Target, NrdH-redoxin from Actinomycetota: MSPLLRRKSPEPADRTVTLVAKPGCHLCDEAREVIVRVTAELGAAFEEKDITQDEELYRRYWEQIPVTLVDGRQHDFWRVDESRLRKALGA
Starting binder, a nanobody: QVQLQESGGGLVQAGGSLRLSCAASGTIFRLSPMGWYRQAPGKERELVASIRDPSTTLYADSVKGRFTISRDNAKNTVYLQMNSLKPEDTAVYYCAVRVYYDGSGYNEYHYWGQGTQVTVSS

Here is the predicted structure of the unmutated complex.
Amino acid sequence: MSPLLRRKSPEPADRTVTLVAKPGCHLCDEAREVIVRVTAELGAAFEEKDITQDEELYRRYWEQIPVTLVDGRQHDFWRVDESRLRKALGA
Amino acid sequence: QVQLQESGGGLVQAGGSLRLSCAASGTIFRLSPMGWYRQAPGKERELVASIRDPSTTLYADSVKGRFTISRDNAKNTVYLQMNSLKPEDTAVYYCAVRVYYDGSGYNEYHYWGQGTQVTVSS
């Protein structure tokens, strides 16, 4: 059985939110709490990357952690706003 | 507008120590990275050390274990403690701060000090 219409944009469930962070980062903990709640509600995928485990990742993001990526593109840094994240995910 | 004023440079014998200071005027967010770059004659300016907060720093490989960066947000001042100095450390040292203007991370500006000379004699 196939759908009669093709979707033009990703649904929230087809999206991935990536938190770029490191251990011992208070702002990272705050961002994680928002992201986990929003992705759980919308059915989006959540993943986290630890910059201390990858030298290139550290050099790229160390100034801006926590960084929130939506489908690999930078959405926000230092803070995450729940309303703006929901909008970015199509909700 | 941010203005940066360096101090602490000078002449020192190899194996000696110096402490550089950089005071910033103007408004700086506590998360804006502050740091030190250096430029020797005929060479490109290179990062020495930078700090966002005490647990979040970056050092050039050539100075790890010898130099320590620290920051006093109450004074808007960044410090570079330079120990076990070598002639190769001879350069003009510049203080810098990076300011971000939006959430994208791509709208940013580097403010620079005038530089302070460090000369390490053999």
């Amino acid at each position: 059985m196939s759908p009669l219409l093709r979707r033009k944009s990703p649904e929230p469930a087809d999206r991935t939110v990536t938190l770029v962070a490191k251990p011992g980062c208070h702002l990272c903990d705050e961002a994680r709490e928002v992201i986990v709640r929003v992705t759980a509600e919308l059915g989006a995928a959540f993943e986290e990357k630890d910059i201390t485990q990858d030298e290139e990742l550290y050099r790229r993001y160390w100034e801006q952690i926590p960084v929130t990526l939506v489908d690999g593109r930078q959405h926000d840094f230092w803070r995450v706003d729940e309303s703006r994240l929901r909008k970015a995910l199509g909700a | 507008q941010v203005q940066l004023q360096e101090s602490g440079g000078g002449l020192v014998q190899a194996g000696g120590s110096l402490r550089l200071s950089c005071a910033a005027s103007g408004t700086i967010f506590r998360l804006s990275p502050m740091g030190w770059y250096r430029q020797a004659p005929g060479k490109e300016r290179e990062l020495v050390a930078s700090i966002r907060d005490p647990s979040t720093t970056l050092y050039a490989d050539s100075v790890k274990g010898r130099f320590t960066i620290s920051r006093d947000n109450a004074k808007n001042t960044v410090y570079l403690q330079m120990n076990s100095l070598k002639p190769e450390d001879t350069a003009v040292y510049y203080c810098a701060v990076r300011v971000y203007y939006d959430g994208s991370g791509y709208n940013e500006y580097h403010y620079w000090g005038q530089g302070t000379q460090v000369t390490v004699s053999s």

NrdH-redoxin is a small redox protein that supplies electrons to ribonucleotide reductase. Residues of both proteins are numbered sequentially along the chains shown. The binder faces a mixed surface: target helices contribute L27, I51, Y58 and R59, a strand contributes Q74 to F77, and loops contribute K22, W62 to I65, W78 and R79. W62 and W78 offer broad aromatic faces, while K22, E63 and R79 bring charge. In the starting model, binder CDR2 lies over W62 and its neighbors, CDR3 covers E63, Q64, F77 and W78, and CDR1 reaches L27 and W78. All structures and outcomes here are computed by a structure prediction model, not measured, and may not reflect real binding.

The first round tests the mutation L31N in CDR1. Predicted binding is reduced, and the baseline stays as it is. L31 rests against the target's L27 and W78, two nonpolar neighbors. With N31 the model finds no reliable placement for the binder, perhaps because a polar side chain gives up nonpolar contact there.

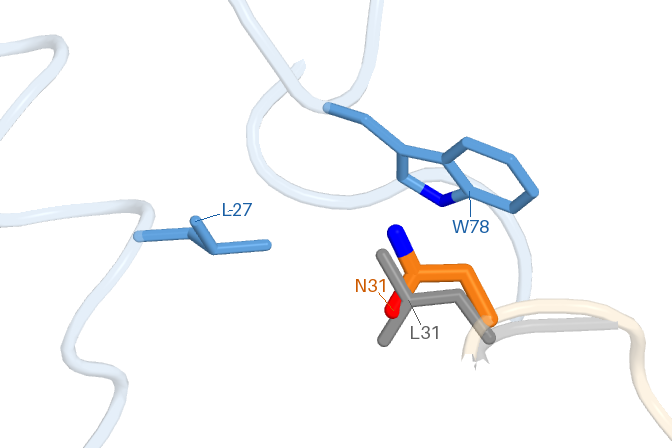
L31N in CDR1, with the old side chain gray, the new one orange and target residues L27 and W78 blue; the variant is laid onto the earlier design's pose. In every panel, a dashed line is a polar contact in that particular model; the text goes by what most predictions agree on, which may be fewer bonds.

The next round turns to CDR3 with G103Y. Predicted binding is again reduced, so G103 is kept. This glycine has only light contact with target residues Q74 to F77. Y103 has no dependable modelled position, and a likely reason is that the large ring is hard to fit where the baseline has no side chain at all.

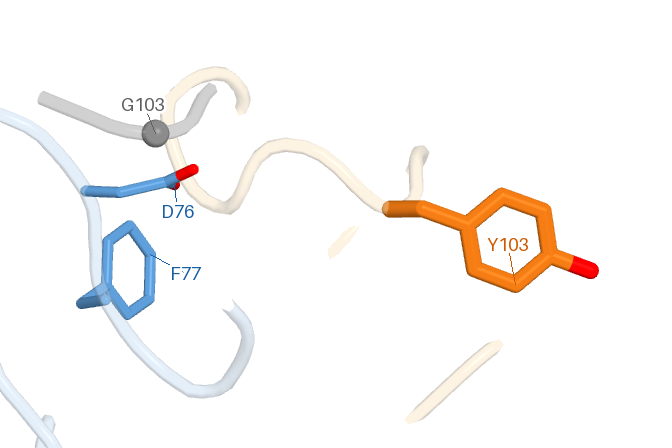
G103Y in CDR3, laid onto the earlier design's pose, with target residues D76 and F77.

Y100V, also in CDR3, gives reduced predicted binding and is not carried forward. Y100 hydrogen-bonds to the target's E63 and lies against Q64, F77 and W78. Valine is smaller, with neither a ring nor a hydroxyl, and its pose is uncertain. The loss could come from either missing feature, and this round cannot separate them.

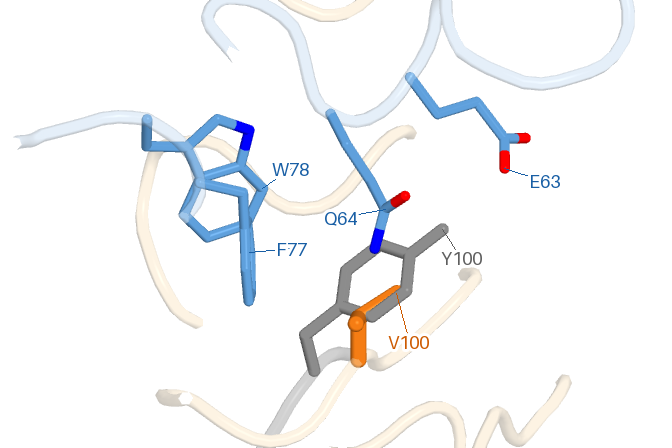
Y100V in CDR3, with target residues E63, Q64, F77 and W78.

In CDR2, T57W leaves predicted binding essentially unchanged, and the baseline keeps T57. The binder's backbone at this position hydrogen-bonds to the target's Y58, and it does so with either residue. That probably explains the tolerance: the listed contact doesn't depend on the side chain. Nearby, R52 loses its packing against E63, with no clear cost.

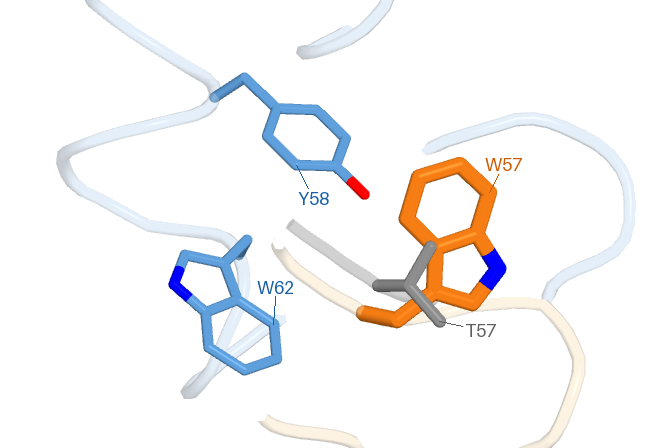
T57W in CDR2, with target residues Y58 and W62.

One position earlier, T56L greatly improves predicted binding, and it becomes part of the baseline. T56 already touches the target's K22 and W62; L56 keeps both and adds I65. The larger, nonpolar side chain presumably suits W62 and I65 better than threonine does. Binder R52 also gains a hydrogen bond to the backbone of W62.

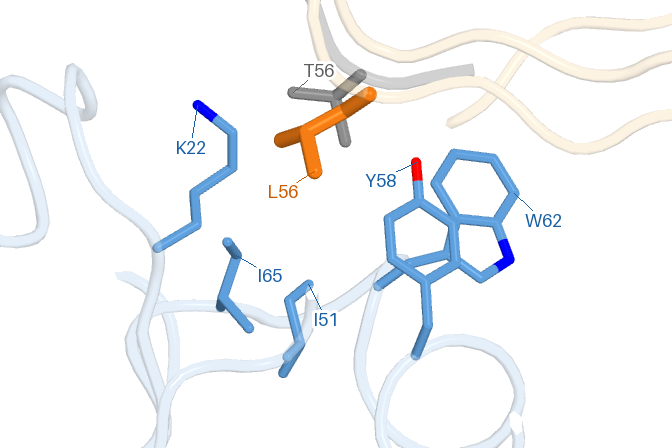
T56L in CDR2, with target residues K22, I51, Y58, W62 and I65.

With L56 in place, a double mutation, R52Y/S104P, strongly reduces predicted binding, and both changes are dropped. The R52 side chain hydrogen-bonds to the backbone of the target's W62, E63 and I65, while the backbone of S104 hydrogen-bonds to Q74. Neither new residue has a trustworthy pose. Tyrosine lacks arginine's charge and proline lacks a backbone NH, so either change might do harm; the pair doesn't show which matters more.

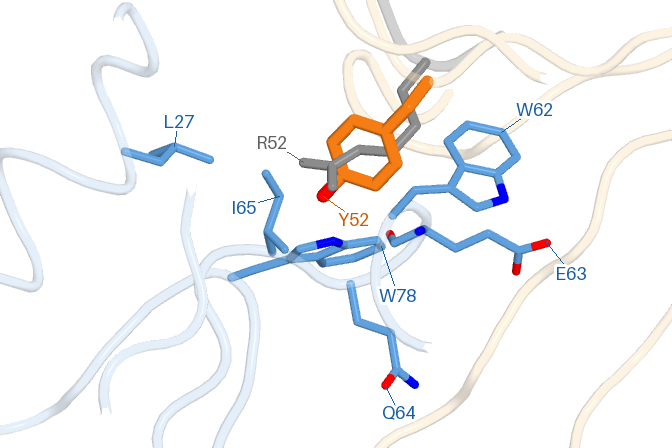
R52Y in CDR2, laid onto the earlier design's pose, with target residues L27, W62, E63, Q64, I65 and W78.

L31N now returns on the new baseline. Predicted binding is reduced once more, and L31 stays. This time the model does place the asparagine, but N31 makes only slight contact with the target's L27 and W78, where leucine packs firmly. That fits the idea that this spot favors a nonpolar side chain.

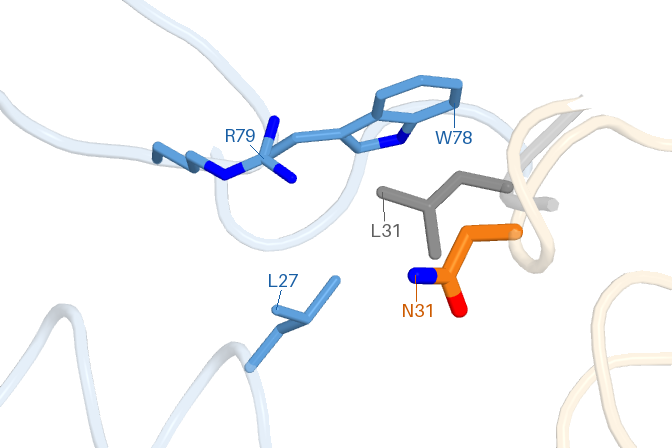
L31N in CDR1 on the updated baseline, with target residues L27, W78 and R79.

Two CDR2 mutations come together in S50L/S55Y. Predicted binding falls sharply, and neither is kept. S50 is a small residue against the target's W62, and S55 hydrogen-bonds to K22. Both replacements are much bulkier, and neither settles into a confident position. Crowding is a plausible cause, but the blame can't be assigned to one of them.

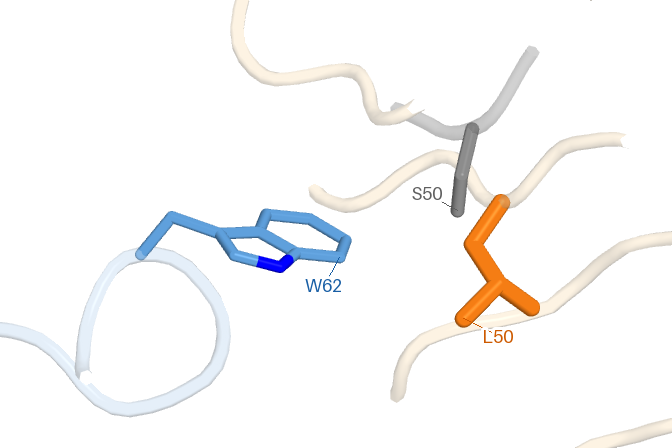
S50L in CDR2, with target residue W62.

Another CDR2 pair, L56F/L58N, also brings a large drop in predicted binding and is rejected. In the baseline, L56 covers the target's K22, W62 and I65, and L58 packs on W62. The variant's interface isn't predicted with confidence. One change adds an aromatic ring and the other swaps a nonpolar side chain for a polar one, so the result alone doesn't say which hurts.

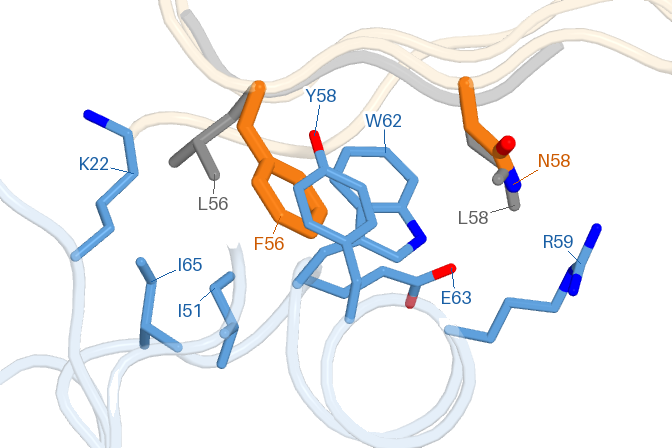
L56F and L58N in CDR2, laid onto the earlier design's pose, with target residues K22, I51, Y58, R59, W62, E63 and I65.

L58N on its own helps to untangle that pair. Predicted binding is strongly reduced by this single change, and L58 remains. The leucine's contact is with the target's W62, and the polar asparagine has no reliable pose there, probably because it is a poorer nonpolar partner. So L58N is enough to account for a large loss, and the effect of L56F remains unknown.

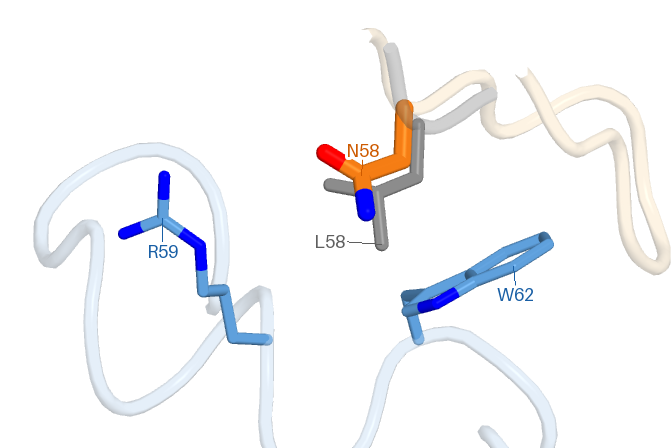
L58N in CDR2, laid onto the earlier design's pose, with target residues R59 and W62.

The following round joins CDR2 to CDR3 with L56V/Y100D. Predicted binding is much reduced, and the baseline stands. L56 loses size in becoming valine. At position 100, an aromatic residue that contacts the target's E63, Q64, F77 and W78 becomes an acid, and its negative charge would probably be unwelcome beside E63. No confident pose emerges for either, and their shares of the loss can't be divided.

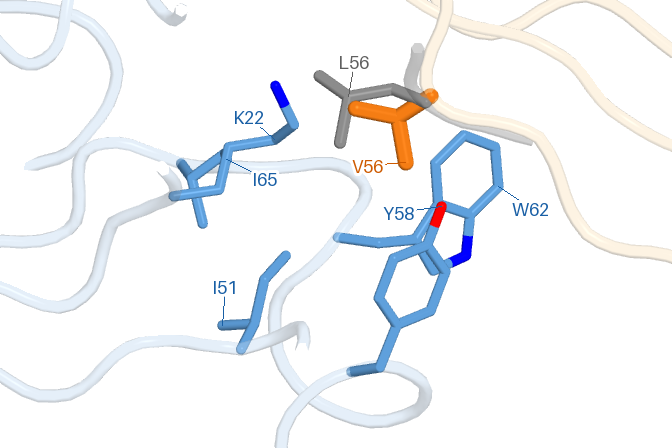
L56V in CDR2, laid onto the earlier design's pose, with target residues K22, I51, Y58, W62 and I65.

Two CDR3 mutations, R98K/Y100F, greatly improve predicted binding, and both are carried forward. K98 keeps the contact and salt bridge that R98 makes with the target's E63. F100 gives up tyrosine's hydrogen bond to E63 but packs on E63, Q64, F77 and W78. Binder F29 also gains packing on W78, while binder E108 now sits near E63, a like-charge pairing that is unlikely to help. The ring appears to matter more than the hydroxyl, though the gain belongs to the pair and can't be credited to either change.

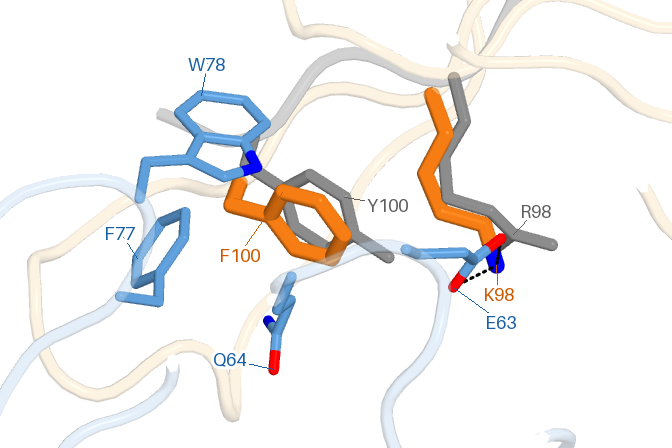
R98K and Y100F in CDR3, with target residues E63, Q64, F77 and W78.

R30N/Y106F, one mutation in CDR1 and one in CDR3, leaves predicted binding about the same, and the baseline isn't altered. R30 lies near the target's R79, a like-charge pairing, and Y106 packs on Q74. Neither N30 nor F106 keeps a steady target contact. Those original contacts seem to contribute little, although opposing small effects could also cancel.

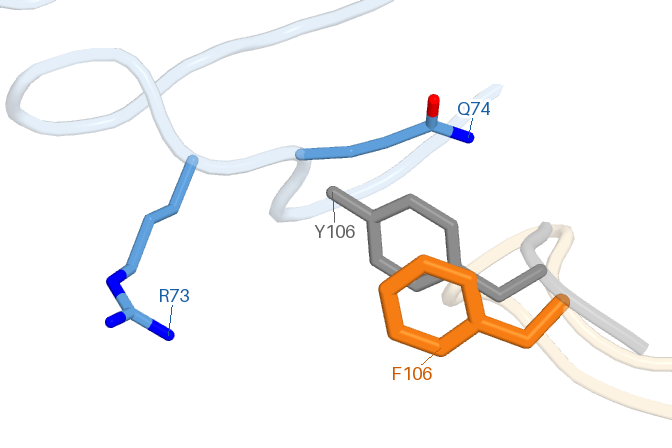
Y106F in CDR3, with target residues R73 and Q74.

S32I/R52M, in CDR1 and CDR2, sharply reduces predicted binding and is discarded. S32 touches the target's W78 only lightly, whereas R52 has its hydrogen bonds to the backbone of W62, E63 and I65. Methionine can't form such bonds through a charged side chain, which may well be costly. Still, S32I is present too, and neither residue is confidently placed.

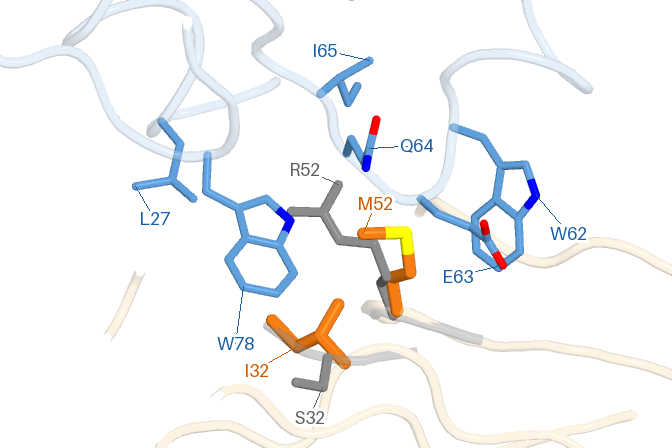
S32I in CDR1 and R52M in CDR2, laid onto the earlier design's pose, with target residues L27, W62, E63, Q64, I65 and W78.

Y106Q tests that CDR3 position alone. Predicted binding is effectively unchanged, and Y106 is retained. The tyrosine's packing on the target's Q74 disappears, and Q106 finds no steady contact in its place. This agrees with the earlier phenylalanine result: the side chain here seems to carry little of the interface.

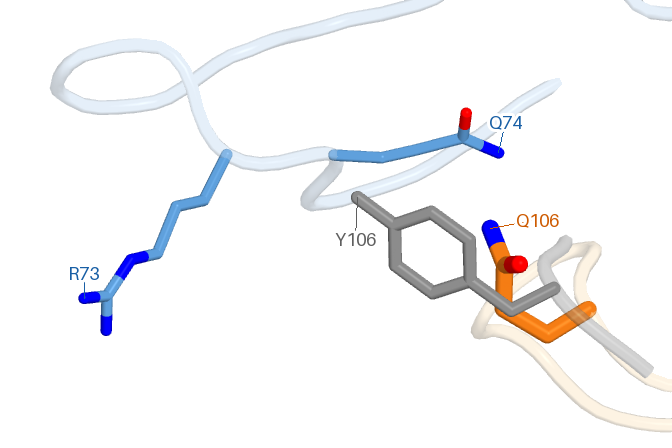
Y106Q in CDR3, with target residues R73 and Q74.

L56I is a subtle change on paper, since the two residues are isomers. Even so, predicted binding is strongly reduced, and L56 stays. Leucine contacts the target's K22, W62 and I65, while isoleucine has no confident pose. Size and polarity are nearly equal, so the difference in branching may be what counts; the contacts don't settle it.

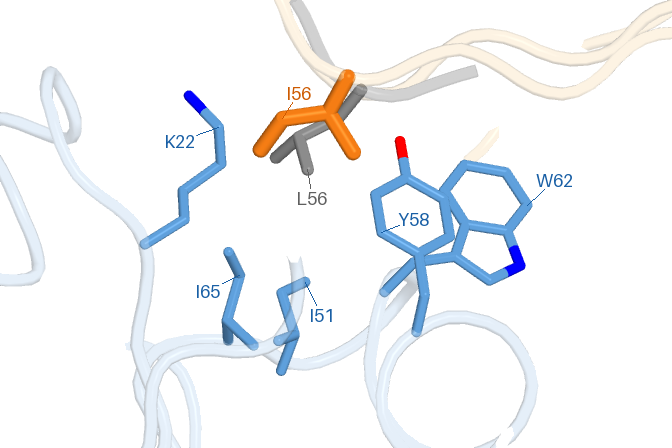
L56I in CDR2, with target residues K22, I51, Y58, W62 and I65.

F100S, in CDR3, causes a large reduction in predicted binding, and F100 is kept. The phenylalanine packs on the target's E63, Q64, F77 and W78. Serine is small, polar and has no ring, so it probably can't replace that contact, and the model no longer places it reliably.

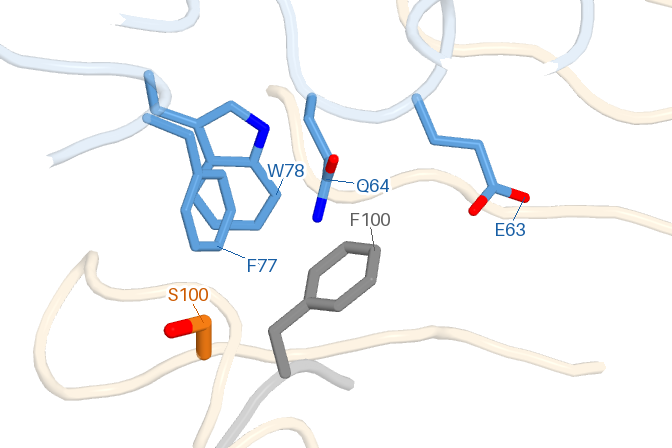
F100S in CDR3, with target residues E63, Q64, F77 and W78.

G103N closes the series in CDR3. Predicted binding is unchanged, and G103 remains. N103 gains a backbone hydrogen bond to the target's Q74 and another hydrogen bond to D76, but binder G105 loses its backbone hydrogen bond to Q64. The gains and the loss may roughly offset each other.

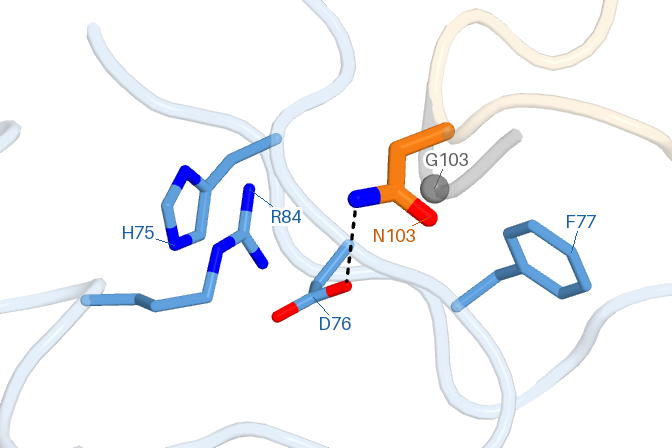
G103N in CDR3, with target residues H75, D76, F77 and R84.

The best design is therefore the starting nanobody with T56L, R98K and Y100F. Its predicted binding is far better than the start's, though confidence in the modelled interface is only moderate.

Final binder: QVQLQESGGGLVQAGGSLRLSCAASGTIFRLSPMGWYRQAPGKERELVASIRDPSLTLYADSVKGRFTISRDNAKNTVYLQMNSLKPEDTAVYYCAVKVFYDGSGYNEYHYWGQGTQVTVSS

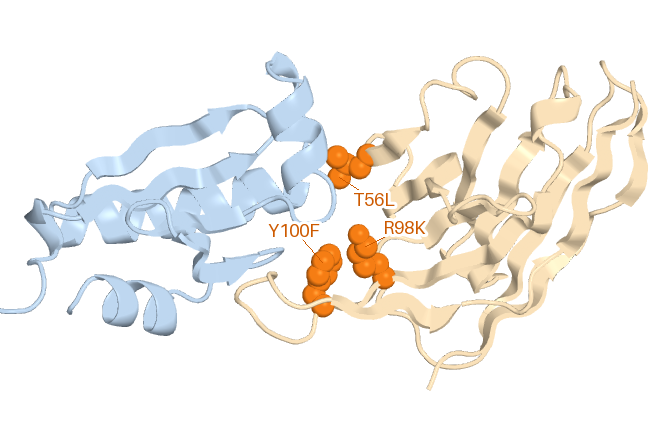
The whole final complex, with the target pale blue, the binder pale orange and the side chains that differ from the start shown as orange spheres.

Taken together, the predictions favor a binder that sets nonpolar side chains against this target's two tryptophans. In CDR2, leucine at 56 and 58 serves W62, with L56 also reaching K22 and I65. Position 56 is demanding: threonine is much weaker and isoleucine fails, while valine and phenylalanine were tried only alongside other changes. In CDR1, leucine at 31 suits L27 and W78, and asparagine does worse on both baselines. In CDR3, position 100 calls for an aromatic ring facing F77 and W78; valine and serine both lose ground, and aspartate does so as part of a pair. A positive charge at 98 can pair with E63, as either arginine or lysine.

R52 appears valuable for its hydrogen bonds to the target's backbone, but both of its replacements came with a second mutation, so that lesson is tentative. The same doubt covers keeping S50 and S55 small and leaving S104 in place. Positions 57 and 106 tolerate the changes tried, and 103 accepts asparagine but not tyrosine. What the predictions advise against is a polar residue in the leucine positions, loss of the ring at 100, and a bulky side chain at 103.